The target is vitellogenin-1 (vit-1), a yolk protein precursor from Caenorhabditis elegans: SVCKVQKNQIRTFDDVLYNTPLTTCYSLIAKDCSEEPTFAVLSKKTEKNSEEMIIKVIRGEQEIVAQLQNEEIRVKVDGKKILSEDYSAHQIERLGESDIVIELPEGEVRFDGYTIKTQLPSYSRKNQLCGLCGNNDDESTNEFYTSDNTETKDIEEFHRSYLLKNEECE

The starting design is an antibody Fv: VH: EVQLVQSGAEVKKPGSSVKVSCKASGGTFSSYAISWVRQAPGQGLEWMGVIIPIFGKANYAQKFQGRVTITADESTSTAYMELSSLRSEDTAVYYCARGPSWRTYFDYWGQGTLVTVSS VL: NFMLTQPHSVSESPGKTVTISCTRSSGSIASNFVQWYQQRPGSAPTTVIYEDYQRPSGVPDRFSGSIDSSSNSASLTISGLKTEDEADYYCQSYDSRNHYWVFGGGTKLTVL

Predicted starting complex, target first:
């Protein structure tokens, strides 16, 4: 199953397409919401009117932040800038000029500054995933569960429940 | 600069509960690990549990499982530790501590909150 | 989970060098990073060494950390001892198998 975030749209793990007004605040894209969480994927826009995004991947004990700068992907691991020759030591792969893959425990995240593709096995963590990418339950209905696990048909309420607001973003 | 400011000292009776707060400022709250560590008078440091606010789930030392609840409120950048069924042996200074992840280290500590349990 | 054993106390004169040991009971000391915290009387702990060798900003370079795989221990070394170094020192490591932050028992440093 693949969740794709691009051009202010999300296609969920369960193939539901909707518009998402990502902001300059981080939003939770996909997270292991089991009793023993192993990863989270977050994203924000670089600027309010941009399609360009910054991705944050929390993978067990590491925080990986990536974004385009000067048409190259810049990667930080736990706040430290790393060079592309060191990517493999952090389970990150460069796939071209500005395209990377970040390994997850049972999947991967591909990112190029404009598109986030989160790929997980279809059998993996069914009904234990949460975030804007949905719960990966093989059903296109009942996809919108807020962060407090309440079903909603209101896309704005759904999105707001995964938005990480602070005073430095809007 | 990162600061962790804890709630004030408390005096409690055995069998009651205490809830200590830890307000973070000067940094990102949601993706850091917030741990609680206590120190009984004249004793060493004892880890109680941790939360990463974005994950929303706490992990506890086995000794405290069932008596401690750690939560976080992202809107106020505040973590909480509640310890129930208090006993005299729970008299200690309770610290919150922050780290970039729960696996590695603490880079900032709160000032500590003295909880005294006496009859 | 493993234990970290420290001497109960150490003492040394101003200007001299002291080393505080932290021995891991099972598994390799090198498998997980070791941190060192300083706690002055009546105060919260502060970090003096993280990730085996690293000093936070503001910690003098006379504080250093080391790892010795042959004795399965970590060490904190303080050179040029000053009276202000008199404190309790704790080593700490993370047990990734059991998801537990292990503290050593603490070492009281007296500067005579």
């Amino acid at each position: 199953s693949v969740c794709k975030v691009q051009k202010n749209q999300i296609r969920t793990f369960d193939d539901v397409l909707y518009n998402t007004p990502l902001t300059t605040c981080y939003s939770l894209i996909a997270k292991d919401c089991s009793e023993e969480p192993t990863f989270a994927v977050l994203s924000k826009k670089t600027e309010k009117n941009s399609e360009e995004m910054i991705i944050k991947v929390i993978r067990g004990e590491q925080e990986i932040v990536a974004q385009l700068q000067n048409e190259e992907i810049r990667v930080k691991v736990d706040g430290k800038k790393i060079l592309s020759e060191d990517y493999s030591a952090h389970q990150i792969e460069r796939l071209g000029e500005s395209d990377i893959v970040i390994e997850l425990p049972e999947g991967e995240v591909r990112f190029d500054g404009y598109t986030i593709k989160t790929q997980l096995p279809s059998y993996s963590r069914k009904n234990q995933l949460c975030g804007l990418c949905g719960n990966n339950d093989d059903e296109s209905t009942n996809e919108f569960y807020t962060s407090d696990n309440t079903e909603t048909k209101d896309i704005e309420e759904f999105h707001r429940s995964y938005l990480l607001k602070n005073e430095e973003c809007e | 600069e990162v600061q962790l400011v804890q709630s004030g000292a408390e005096v409690k009776k055995p069998g009651s509960s205490v809830k200590v707060s830890c307000k973070a400022s000067g940094g990102t709250f949601s993706s850091y690990a917030i741990s609680w560590v206590r120190q009984a008078p004249g004793q060493g440091l004892e880890w109680m549990g941790v939360i990463i606010p974005i994950f929303g789930k706490a992990n506890y030392a086995q000794k405290f499982q069932g008596r401690v609840t750690i939560t976080a409120d992202e809107s106020t950048s505040t973590a909480y530790m509640e310890l129930s069924s208090l006993r005299s042996e729970d008299t200690a200074v309770y610290y919150c501590a922050r780290g970039p992840s729960w696996r590695t280290y603490f880079d900032y500590w709160g000032q500590g909150t003295l909880v005294t349990v006496s009859s | 989970n493993f234990m970290l054993t420290q001497p109960h106390s150490v003492s040394e004169s101003p200007g001299k060098t002291v080393t505080i040991s932290c021995t891991r009971s099972s598994g390799s000391i090198a498998s997980n990073f070791v941190q060192w915290y300083q706690q002055r009387p009546g105060s919260a702990p502060t970090t003096v060494i993280y990730e085996d060798y690293q000093r936070p900003s503001g910690v003098p370079d006379r504080f250093s950390g080391s790892i010795d795989s042959s004795s399965n221990s970590a060490s904190l070394t303080i050179s040029g001892l000053k009276t202000e170094d008199e404190a309790d020192y704790y080593c700490q490591s993370y047990d990734s198998r059991n998801h537990y932050w292990v503290f050593g028992g603490g070492t009281k440093l007296t500067v005579l």

The site combines a hydrophobic patch (target L28, F39, A40, L42 and I58), an acidic cluster (target E61, E63 and D78) and a loop carrying target L164 and N166. Antibody residues are marked heavy or light and numbered sequentially along each chain. Every structure here is a model, and every outcome is predicted rather than measured.

How does the design fare with F to Q at heavy position 55 and Y to H at light position 94? The starting antibody has no reliable placement on the target, so neither old residue has contacts to report. The variant is predicted to fare just as poorly. It too fails to settle, and both changes are dropped.

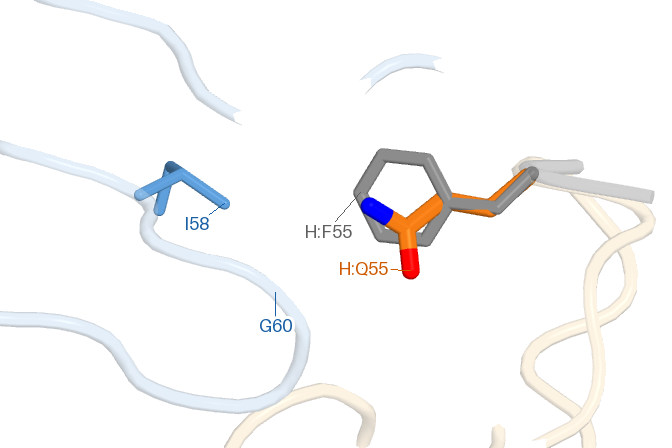
F to Q at heavy 55 near target I58 and G60, with the old binder overlaid on the new pose (old side chain gray, new orange, target residues blue). In every panel, a dashed line is a polar contact in that particular model; a bond that most other predictions lack is treated as absent in the text.

Does binding improve with P to R at heavy 100, W to Y at heavy 102, T to S at heavy 104, Y to T at heavy 105 and R to S at light 97? Predicted binding improves greatly, making this the best design so far. Heavy R100 rests against target E63 and G79, heavy Y102 against target E61, and heavy S104 against target D78. The other two make no lasting contact. A more polar, more positive CDR-H3 plausibly suits the acidic cluster, though no single change can take the credit.

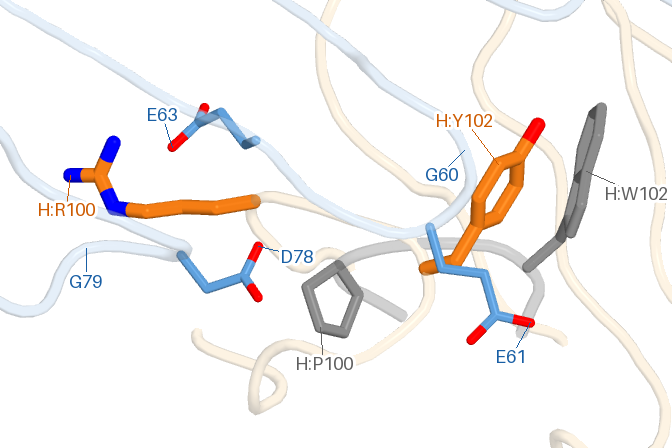
P to R at heavy 100 and W to Y at heavy 102, with target E61, E63, D78 and G79.

Where does F to V at heavy 55 rank, given that the ring lies against target P37, F39, A40 and I58? It is predicted to be about level, so phenylalanine stays. Valine reaches only target P37 and I58, but a new salt bridge from heavy R103 to target D78 may offset the loss.

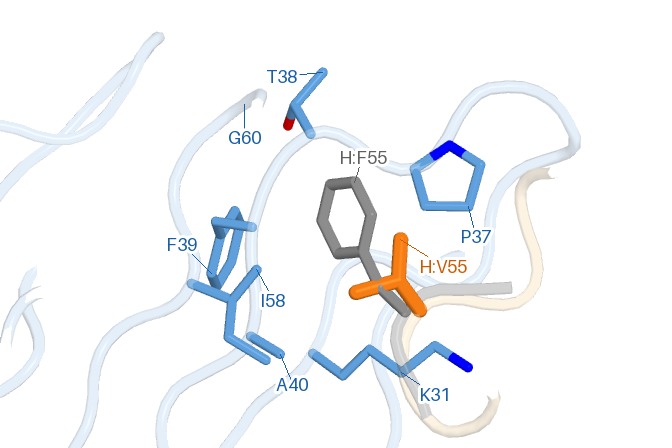
F to V at heavy 55, with target P37, F39, A40 and I58.

Is there any benefit from R to P at heavy 100, S to K at heavy 101 and S to Y at heavy 104? The arginine touches target E63 and G79, both serines meet target D78, and heavy S101 also contacts target Q62 and the E61 backbone. None is predicted: the set is a large liability and is discarded. The antibody no longer docks convincingly, leaving no contacts to identify a culprit.

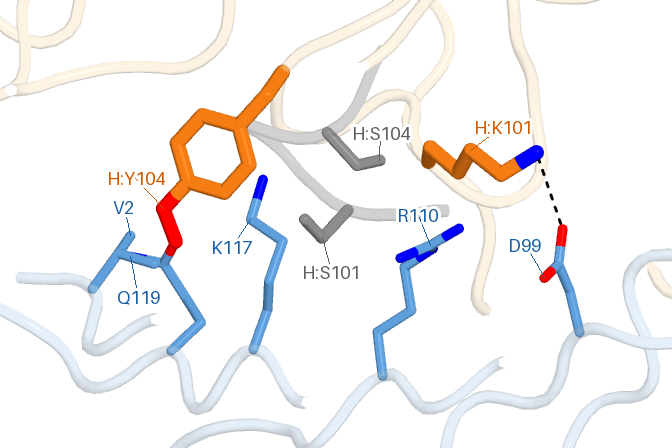
S to K at heavy 101 and S to Y at heavy 104, with the old binder overlaid on the new pose near target D99, R110 and K117.

How does the antibody fare with S to T at heavy 31 and T to A at heavy 105? The serine hydrogen-bonds to target K56, while heavy T105 has no regular partner. It fares far better in the model, and both changes are kept. Heavy T31 retains the bond and nestles against target L42, K56 and I58, while light E51 gains a salt bridge to target K80. Threonine's extra methyl probably suits the hydrophobic patch, although heavy A105 could help indirectly by shaping its loop.

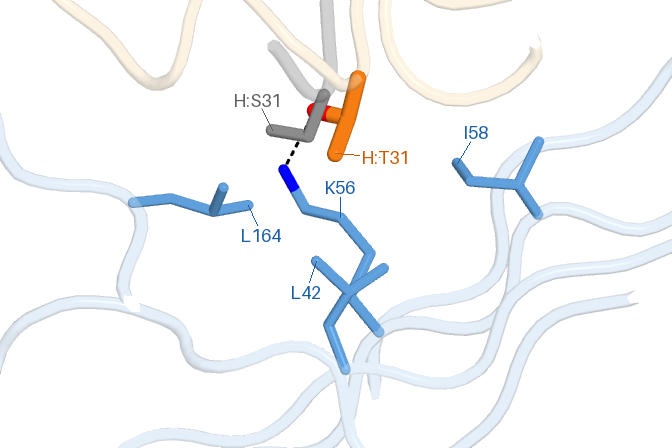
S to T at heavy 31, with target L42, K56, I58 and L164.

Does T to Y at heavy 28, where threonine touches target Y26 and L164, improve or impair binding? It is expected to roughly maintain it, and is not adopted. Tyrosine keeps both contacts and hydrogen-bonds to target N166 and the Y26 backbone. However, heavy G27 loses its own bond to target N166, so gains and losses may cancel.

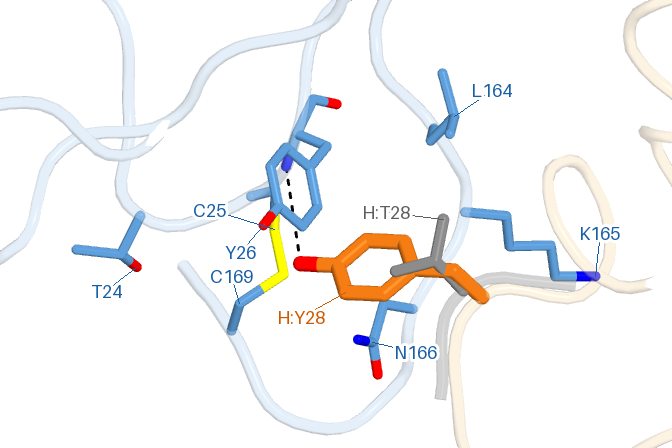
T to Y at heavy 28, with target Y26, L164 and N166.

How should we rank T to M at heavy 31, replacing the threonine that sits against target L42, K56 and I58? The prediction puts it below the best design so far, so threonine remains. Methionine touches target Y26, L42 and L164 instead. It lacks the hydroxyl that serine and threonine offer target K56, which may explain the drop.

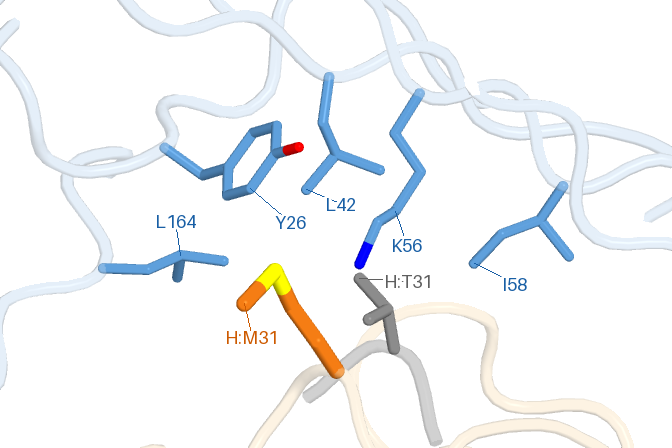
T to M at heavy 31, with target Y26, L42, K56 and L164.

Does anything come of S to N at heavy 101, whose serine touches target Q62 and hydrogen-bonds to target D78 and the E61 backbone? This step is a large predicted liability and is rejected. Asparagine bonds to the backbones of target E61 and Q62 but not to D78, and heavy R100 and S104 also lose contacts with the acidic cluster. The larger side chain seems to fit poorly among these particular neighbors.

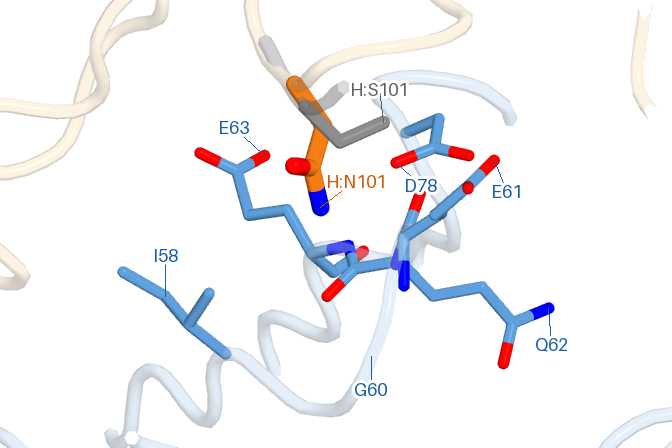
S to N at heavy 101, with target E61, Q62, E63 and D78.

How does T to Y at heavy 28 fare alongside I to R at heavy 52? The threonine lies against target Y26 and L164, and the isoleucine just grazes target I58. The pair fares about equally in the model and is set aside. Tyrosine repeats its earlier contacts, while arginine meets target I58 and bonds to the E61 backbone. Losses elsewhere, including a salt bridge from heavy K57 to target E36, may balance these additions.

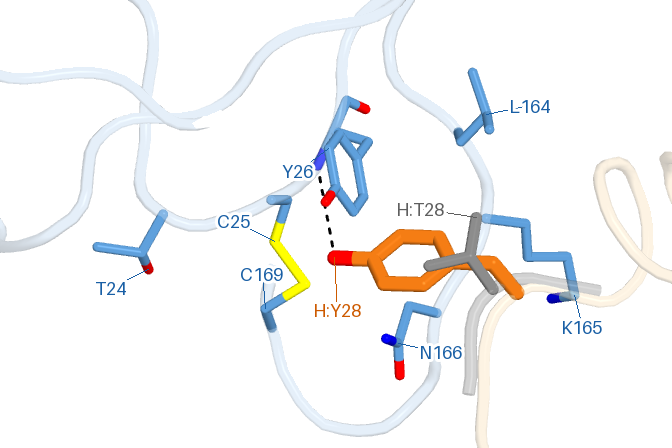
T to Y at heavy 28, beside target Y26, L164, K165 and N166.

What happens to binding with R to P at heavy 100, S to N at heavy 101 and F to Y at light 33? The arginine forms a salt bridge with target E63, the serine bonds to target E61 and D78, and the phenylalanine has no stable contact. Predicted binding improves, and all three changes carry forward. Proline only brushes target E63, asparagine settles against target E63 and D78, and tyrosine reaches target K80. Heavy I54 and F55 gain contacts too.

Both heavy changes appeared in earlier losing steps, so context matters. Perhaps proline reshapes the loop to accommodate asparagine, but its effect cannot be separated from the tyrosine's.

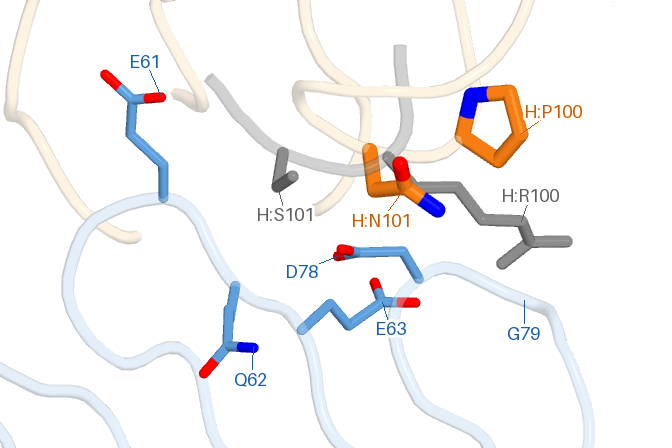
S to N at heavy 101 and R to P at heavy 100, with target E61, E63 and D78.

Where do S to T at heavy 104 and N to D at light 32 place the design? The serine skims target D78, and the asparagine has no consistent partner. The computed ranking is about level, and neither change is kept. The replacements engage the target just as little, suggesting that these peripheral positions tolerate similarly sized residues.

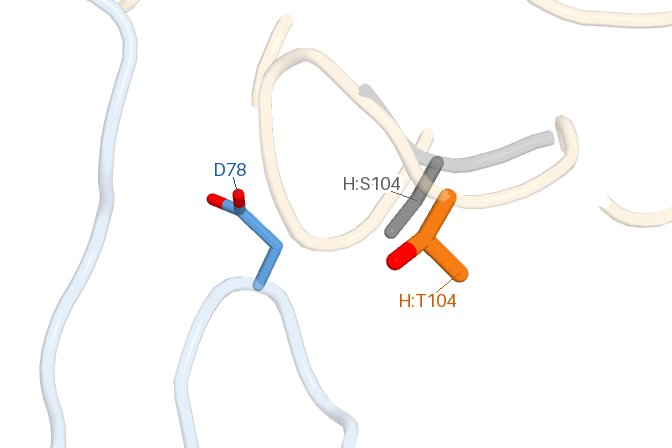
S to T at heavy 104, with target D78.

Is anything gained from F to V at heavy 55, G to D at heavy 56 and Y to W at light 33? The phenylalanine covers target P37 through A40 plus I58, the glycine grazes target K31, and the tyrosine leans on target K80. No, the model shows a large penalty, and the set is dropped. Valine retains only target I58, aspartate makes glancing contacts, and tryptophan still meets target K80. Lost hydrophobic packing may contribute, but valine was tolerated earlier, so the altered context or the other two changes probably matter.

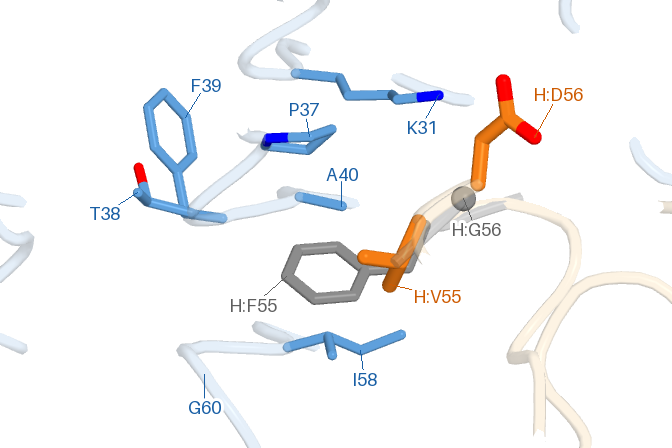
F to V at heavy 55 and G to D at heavy 56, with target K31, P37, F39 and I58.

How does G to S at heavy 99 fare, when the glycine has no lasting hold on the target? The prediction is that it probably fares worse, so glycine stays. Serine finds no partner either, leaving no direct explanation. Heavy N59 and light Y94 lose hydrogen bonds to target E61, which hints at an indirect shift.

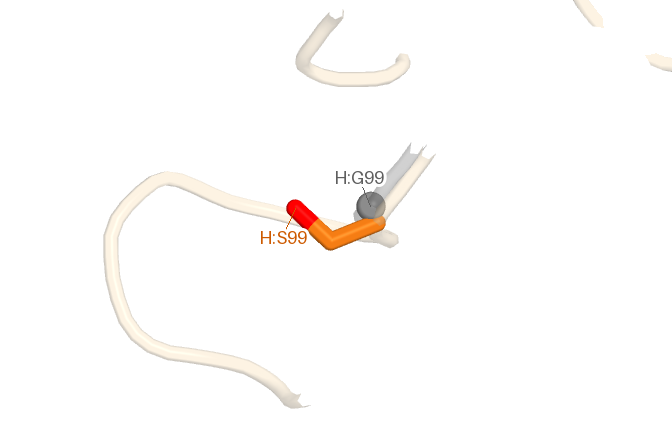
G to S at heavy 99, with no target residue near enough to draw.

Is binding helped or hurt by T to Y at heavy 28, T to I at heavy 31 and I to R at heavy 52? Heavy T28 now bonds to target N166, heavy T31 brushes target L42, K56 and L164, and heavy I52 skims target I58. Predicted binding is impaired, and the changes are rejected. Tyrosine lies along target Y26, L164 and N166, isoleucine against target K56, I58 and L164, and arginine against target I58. Meanwhile, heavy I54 loses target L28 and L42, so the added bulk may lift it off the patch.

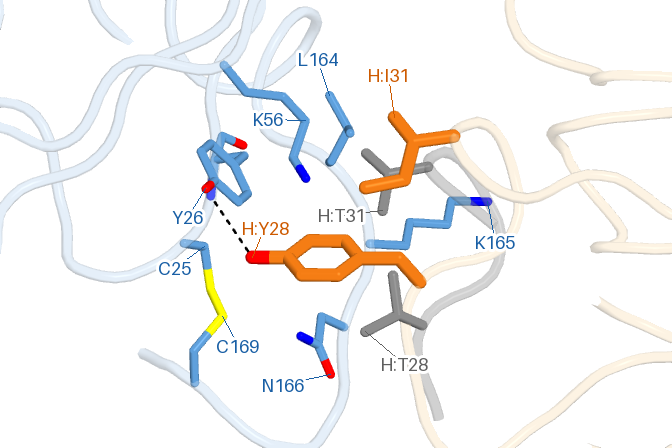
T to Y at heavy 28 and T to I at heavy 31, with target Y26, K56, L164 and N166.

The best design overall differs from the start by heavy T31, N101, Y102, S104 and A105 and light Y33 and S97: VH: EVQLVQSGAEVKKPGSSVKVSCKASGGTFSTYAISWVRQAPGQGLEWMGVIIPIFGKANYAQKFQGRVTITADESTSTAYMELSSLRSEDTAVYYCARGPNYRSAFDYWGQGTLVTVSS VL: NFMLTQPHSVSESPGKTVTISCTRSSGSIASNYVQWYQQRPGSAPTTVIYEDYQRPSGVPDRFSGSIDSSSNSASLTISGLKTEDEADYYCQSYDSSNHYWVFGGGTKLTVL

It is predicted to bind far better than the start, with moderate confidence in the modeled interface.

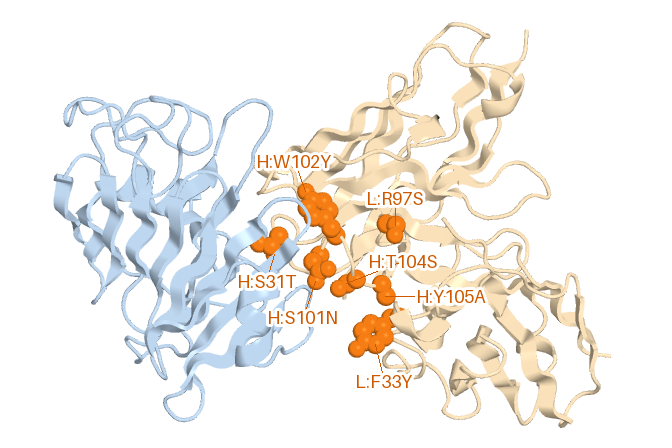
The whole final complex, with the target pale blue, the binder pale orange and the side chains that differ from the start as orange spheres.

For this target, the predictions favor hydrophobic side chains at heavy 54 and 55, covering target L28, L42, L164, I58 and P37 through A40. The acidic cluster suits polar, aromatic and positive partners: heavy R103 bridges target E61 and D78, heavy N101 and Y102 pack alongside, and heavy N59, light Y94 and light H99 hydrogen-bond to target E61. At the edges, heavy T28 bonds to target N166, heavy S30 meets target L164, and light Y33 rests on target K80.

The models discourage larger nonpolar residues at heavy 31 and, less certainly, serine in place of heavy G99. Extra bulk at heavy 28 and 52 adds contacts without a predicted gain. Heavy 100 and 101 are best judged together with their surroundings, since a change that hurts alone can belong to a better combination.